# Side-chain replacements in a minibinder against a bacterial PC4 domain protein

The target was a bacterial protein containing a transcriptional coactivator p15 (PC4) C-terminal domain.

Target sequence: MAETVEELTISYEEDGVVVTDELDKVILSKGAWATVLYKYRSWDKAKNGYGPVAFTIRRYRKQNGEYKQQSKFTISSEDQARKIIGALEGWIGKN

Starting minibinder: MSDEEILEVFLKIVRKARKNGLSDEELEAEARREFGKVAKDEEEAEDFTQIFLDIVRALKELLNS

Here is the predicted structure of the unmutated complex.
């Protein structure tokens, strides 16, 4: 279990295959609660290859010196990510 | 909540904020209201509200820095 936000990862390997391939990581907040955004791809056994790039946001709580995952939200494609960005850009520039 | 449901709520909140010019306080209240309607309990509602607010804050810092 990770004791710092910097140690947190979604990278996972099984039987010599990187099942979850963490491509990038952005710490959105850290402290007693941490929120981390990950860019990743998942091994698709049926295709014998990786699926499309996706993004997942994980929220963790530090308990007994270790971060434990409380919740997640996954954005399944770059197109969905762009919709979120576009909506926020239109709003954040006002007021 | 499924990821698709979370995304729909996320976008609903942002569109309302954009249309009505919500302040940061109004945005937080709206997020709590909307996630409170669909979350299974208060813990889930709080978790997704905080994820939403963290994303908004991160983008504000990026765009205004």
């Amino acid at each position: 279990m990770a004791e710092t936000v910097e140690e947190l990862t979604i990278s996972y390997e099984e039987d010599g295959v990187v099942v979850t391939d963490e491509l990038d990581k952005v710490i959105l907040s850290k402290g007693a609660w941490a929120t981390v955004l990950y860019k990743y791809r998942s091994w698709d056994k049926a295709k014998n290859g990786y699926g499309p790039v996706a993004f997942t946001i994980r929220r963790y709580r530090k308990q007994n010196g270790e971060y434990k995952q409380q919740s997640k939200f996954t954005i399944s494609s770059e197109d969905q990510a762009r919709k979120i960005i576009g909506a926020l850009e239109g709003w954040i520039g006002k007021n | 909540m499924s990821d698709e449901e979370i995304l729909e709520v996320f976008l609903k909140i942002v569109r309302k904020a954009r249309k009505n010019g919500l302040s940061d306080e109004e945005l937080e209240a709206e997020a709590r209201r909307e996630f409170g309607k669909v979350a299974k309990d208060e813990e889930e509602a709080e978790d997704f509200t905080q994820i939403f607010l963290d994303i908004v804050r991160a983008l504000k810092e990026l765009l205004n820095s």

All structures and outcomes here were computed by structure prediction, and binding was never measured.

The binder had three helices. Helix 1 lay against the target's strand residues Phe73 and Thr74 and along its helix, from Gln80 to Trp91. Helix 2 reached the target's Trp91 through Leu27. Helix 3 crossed the target's strands near Ser29, Thr35, Ile57 and Arg59, then met its helix around Leu88 and Ile92. This design served as the current lead at the outset.

## 1. Phe10 to Tyr

Replacing Phe10 with Tyr in binder helix 1 gave a mutant that scored below the current lead. Phenylalanine had rested on the target's Ile84 and Leu88, whereas tyrosine met Phe73 instead. The added hydroxyl probably suited that greasy patch poorly, and a new backbone hydrogen bond from binder Leu22 to target Trp91 did not compensate.

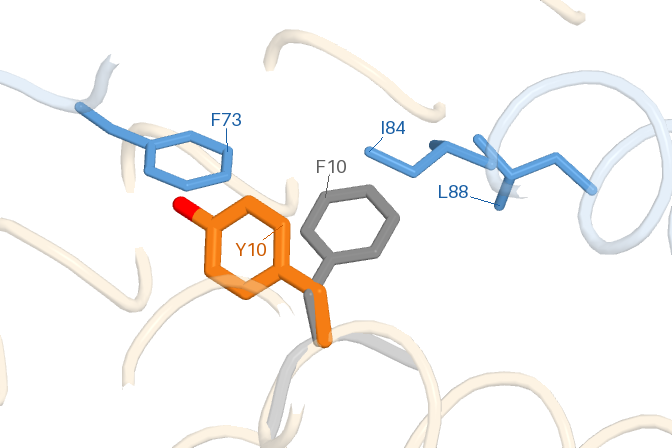
Binder Phe10 to Tyr, with the old side chain gray, the new one orange, and target Phe73, Ile84 and Leu88 blue. Dashes in these pictures mark polar contacts in a single prediction; some don't hold up in repeat predictions, and the text doesn't count them.

## 2. Asp54 to Asn

When Asp54 in binder helix 3 became Asn, the modelled interface deteriorated. Aspartate had hydrogen-bonded to the target's Ser29 and Thr35. Asparagine kept the Ser29 bond but merely leaned on Thr35 and Leu28, suggesting that a carboxylate was the better partner for these hydroxyl-bearing residues.

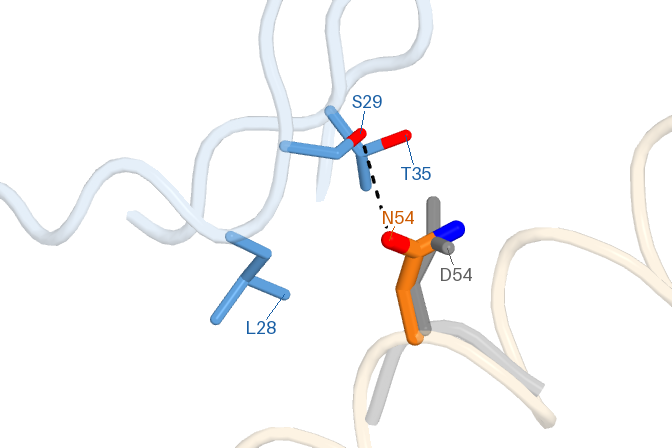
Asp54 to Asn, beside target Leu28, Ser29 and Thr35.

## 3. Lys60 to Met

The Lys60 to Met mutant, in helix 3, scored below the current lead. Lysine had lain against the target's Trp91 and Ile92, while methionine reached only Ile92. Binder Val14 gained contact with Trp91, but hydrogen bonds from binder Ala17 to Trp91 and binder Arg57 to the target's Leu28 backbone vanished. Lysine's long stem may already have supplied the nonpolar surface needed.

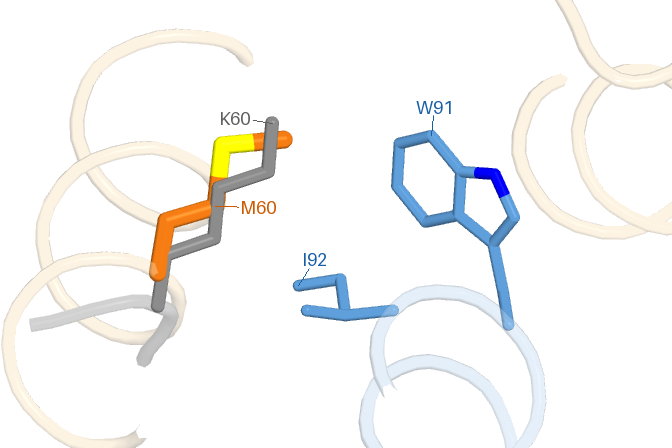
Lys60 to Met, with target Trp91 and Ile92.

## 4. Leu63 to Asp

With Leu63 changed to Asp near the end of helix 3, the modelled interface deteriorated. Leucine had contacted the target's Glu89 and Ile92; aspartate only grazed Ile92 and Gly93. The binder's Ala17 and Arg57 hydrogen bonds were again lost as Val14 met Trp91. A short acid probably covered Ile92 poorly and may have been repelled by Glu89.

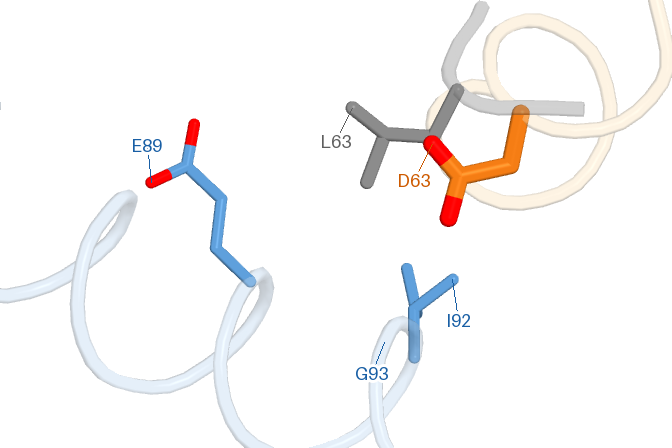
Leu63 to Asp, near target Glu89, Ile92 and Gly93.

## 5. Leu22 to Thr

Exchanging Leu22 for Thr in a binder loop left the mutant level with the current lead, which was retained. Leucine had only brushed the target's Trp91 and Asn95, and threonine made no lasting contact. Binder Ala17 lost its backbone hydrogen bond to Trp91 at no evident cost.

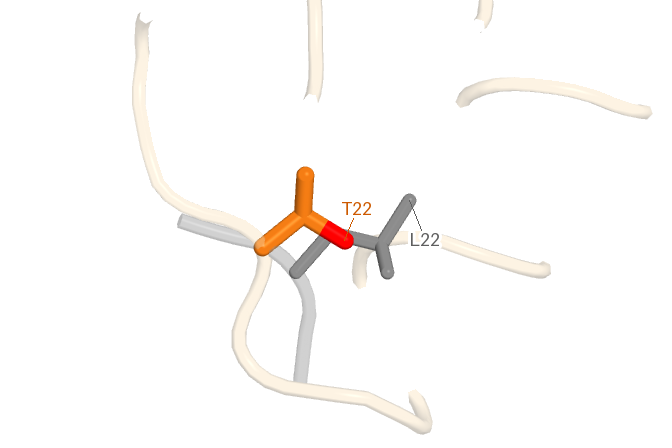
Leu22 to Thr, with no target residue near enough to be drawn.

## 6. Arg18 to Glu

Replacing Arg18 with Glu in helix 1 improved the modelled interface, and this mutant became the current lead. Glutamate preserved arginine's contacts with the target's Gly90 and Trp91 and also reached Lys94. A negative charge plausibly suited that lysine better, although no salt bridge appeared. The backbone hydrogen bond to Trp91 shifted from binder Ala17 to Leu22.

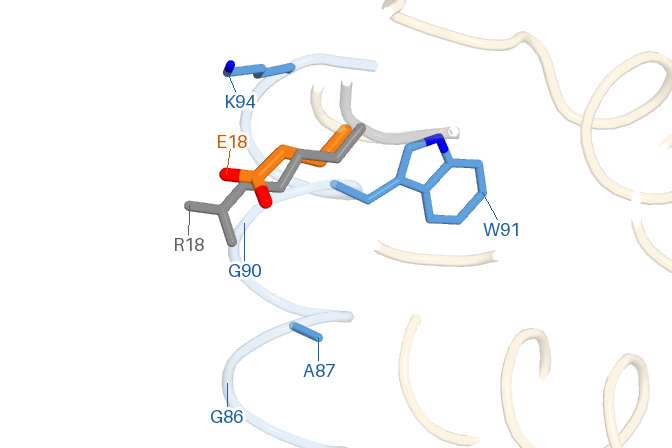
Arg18 to Glu, among target Gly86, Ala87, Gly90, Trp91 and Lys94.

## 7. Leu22 to Phe

The loop replacement Leu22 to Phe scored above the current lead and was carried forward alongside Glu18. Both residues hydrogen-bonded through the backbone to the target's Trp91, so the contacts did not explain the gain. The larger ring may have steadied the loop.

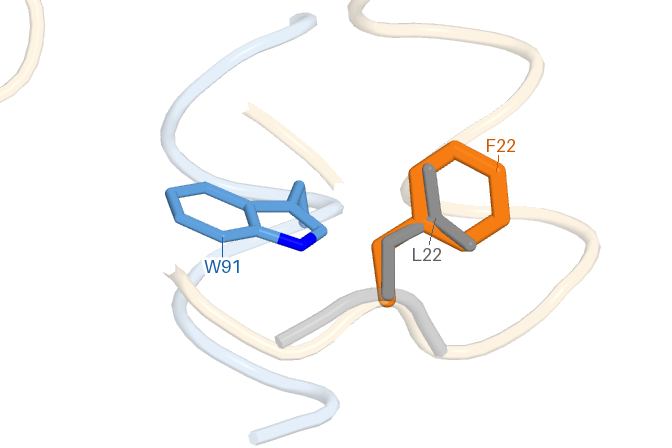
Leu22 to Phe, next to target Trp91.

## 8. Phe48 to His

On changing Phe48 to His in helix 3, the modelled interface improved, making this mutant the current lead. Either ring only skimmed the target's Lys72. Elsewhere, however, binder Asp3 gained a salt bridge to Lys72, and binder Ile51 settled against Ser71 and Lys72. The smaller, more polar ring perhaps let those residues approach the target strand.

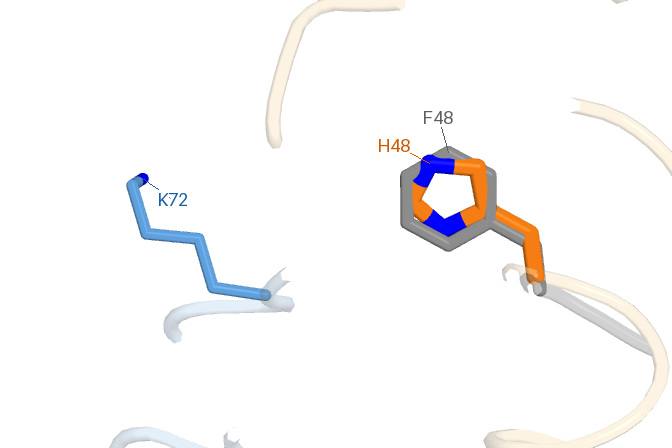
Phe48 to His, beside target Lys72.

## 9. Asp47 to Leu

The Asp47 to Leu mutant, in helix 3, scored about the same as the current lead and was not kept. Aspartate had formed a salt bridge with the target's Arg59 and a hydrogen bond with Gln70. Leucine instead nestled against Trp33, Arg59, Gln70 and Ser71. Binder Glu43 lost its bond to Gln70, but Asp54 took over the Arg59 bridge and His48 bonded to Ser71, so gains and losses may have cancelled.

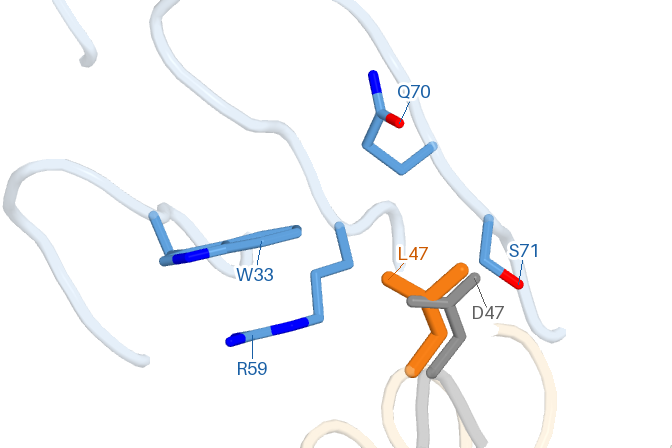
Asp47 to Leu, with target Trp33, Arg59, Gln70 and Ser71.

## 10. Gln50 to Met

Putting Met in place of Gln50 in helix 3 left the modelled interface about as good, and the current lead stood. Both side chains lay against the target's Arg59, suggesting that the amide was dispensable. Binder Phe22 lost a backbone hydrogen bond to the target's Asn95 without apparent penalty.

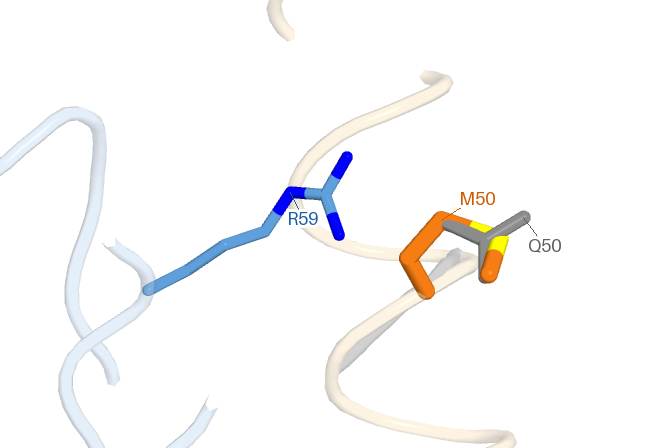
Gln50 to Met, against target Arg59.

## 11. Glu18 to Lys

With Glu18 changed to Lys in helix 1, the mutant scored far below the current lead. Lysine still touched the target's Gly90 and Trp91 but no longer Lys94, and a contact gained between binder Leu63 and target Ile92 did not rescue it. Both lysine and arginine fared worse here than glutamate, consistent with repulsion by Lys94.

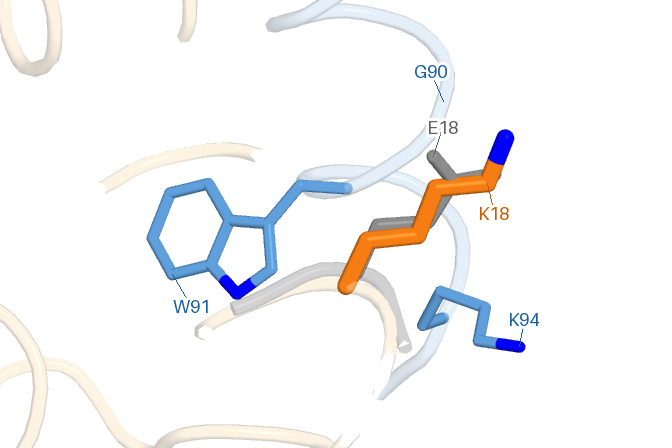
Glu18 to Lys, near target Gly90, Trp91 and Lys94.

## 12. Leu7 to Phe

Replacing Leu7 with Phe in helix 1 made no appreciable difference, so leucine stayed. The ring retained leucine's contacts with the target's Phe73, Gln80 and Ile84 and added Lys83. The site apparently had room for a larger hydrophobic group without rewarding it.

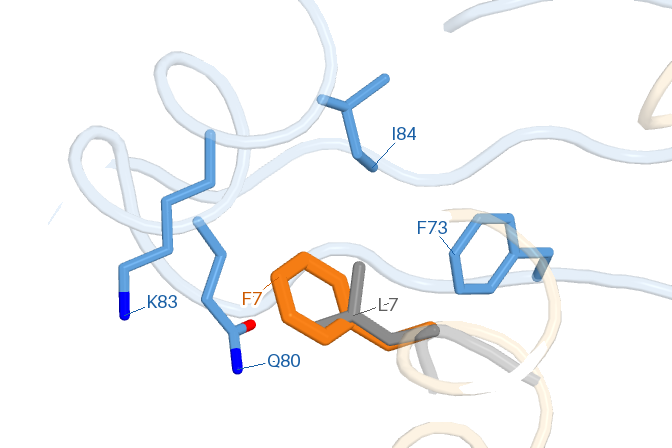
Leu7 to Phe, amid target Phe73, Gln80, Lys83 and Ile84.

## 13. Ala58 to Ser

The Ala58 to Ser mutant, in helix 3, scored on a par with the current lead and was set aside. Both small residues made only glancing contact with the target's Leu28, and the new hydroxyl found no partner on the target.

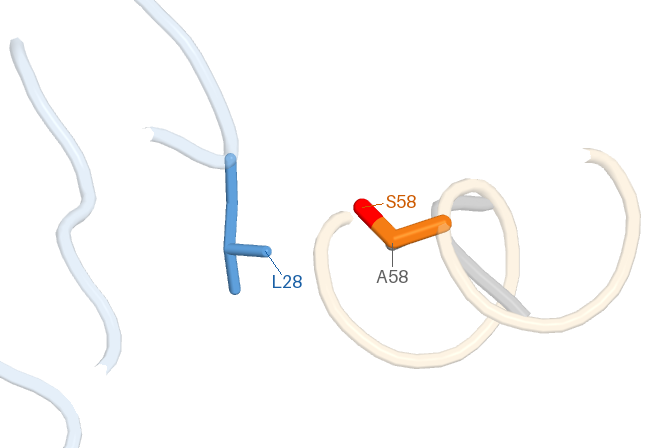
Ala58 to Ser, near target Leu28.

## 14. Val56 to Gly

When Val56 in helix 3 became Gly, the modelled interface deteriorated. Valine had pressed against the target's Trp91, while glycine scarcely reached Leu88. Binder Leu63 gained contact with Ile92, but Ile55 lost the target's Phe73 and Arg57 lost its bond to the Leu28 backbone. Removing the side chain probably left a gap and may have loosened the helix.

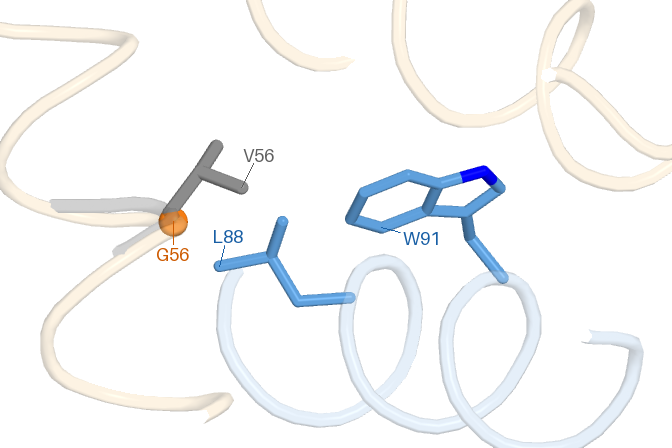
Val56 to Gly, with target Leu88 and Trp91.

## 15. Asp47 to Asn

Changing Asp47 to Asn in helix 3 neither improved nor worsened the modelled interface noticeably, so aspartate remained. The salt bridge to the target's Arg59 became a hydrogen bond, and both this residue and binder Glu43 lost their bonds to Gln70. Binder Asp54 and Leu63 picked up contacts with Leu28 and Glu89, respectively. As with leucine, the charge at position 47 seemed optional.

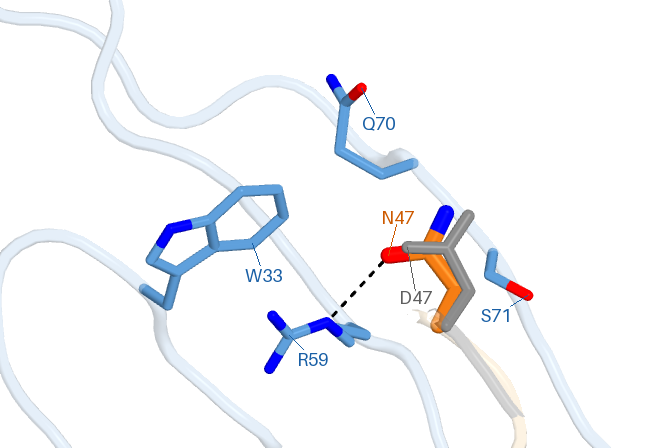
Asp47 to Asn, among target Trp33, Arg59, Gln70 and Ser71.

## 16. Asp3 to Phe

The Asp3 to Phe mutant, at the start of helix 1, scored far below the current lead and was discarded. Aspartate had formed a salt bridge with the target's Lys72 and a hydrogen bond to the Thr74 backbone. The mutant could not be placed reliably, so its contacts were uncertain. Phenylalanine's ring can make neither bond, suggesting that a polar anchor was lost.

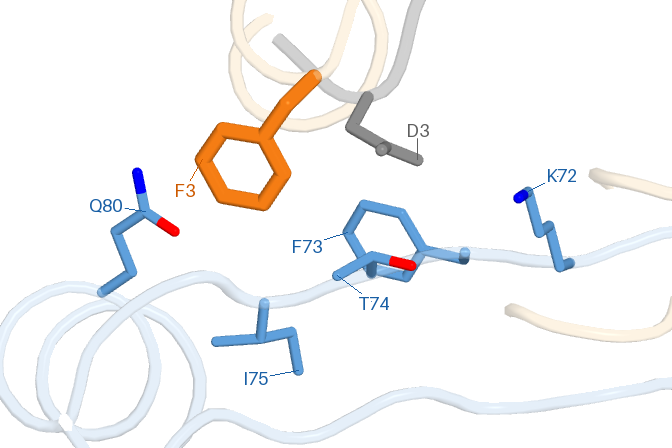
Asp3 to Phe, with target Lys72, Phe73, Thr74, Ile75 and Gln80.

## The final design and the target's preferences

The best design combined Arg18 to Glu, Leu22 to Phe and Phe48 to His. It scored far above the start, with a confidently predicted interface.

Final sequence: MSDEEILEVFLKIVRKAEKNGFSDEELEAEARREFGKVAKDEEEAEDHTQIFLDIVRALKELLNS

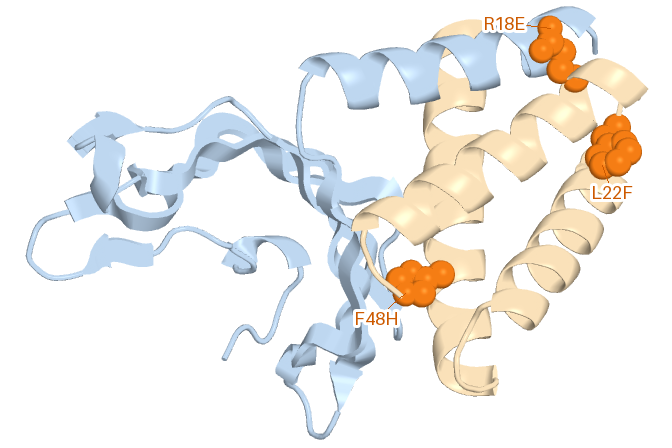
The final complex, with the target pale blue, the binder pale orange and side chains differing from the start as orange spheres.

The predictions favored nonpolar cover for the target's Phe73, Ile84, Leu88, Trp91 and Ile92. On the binder, this meant Phe rather than Tyr at 10, Leu or Phe at 7, Val at 56, the long stem of Lys at 60, and Leu rather than Asp at 63. Binder Ile6, Val14, Ile51, Ile55 and Leu59 also contributed contacts but were never varied.

Around that core, they favored acidic binder residues at 3, facing the target's Lys72 and Thr74; at 18, near Lys94; and at 54, against Ser29 and Thr35. Phe22 and His48 were preferred, probably for indirect reasons, while positions 47, 50 and 58 tolerated the replacements tried. The changes they disfavored most were a lysine at 18 and a bulky nonpolar ring in place of Asp3.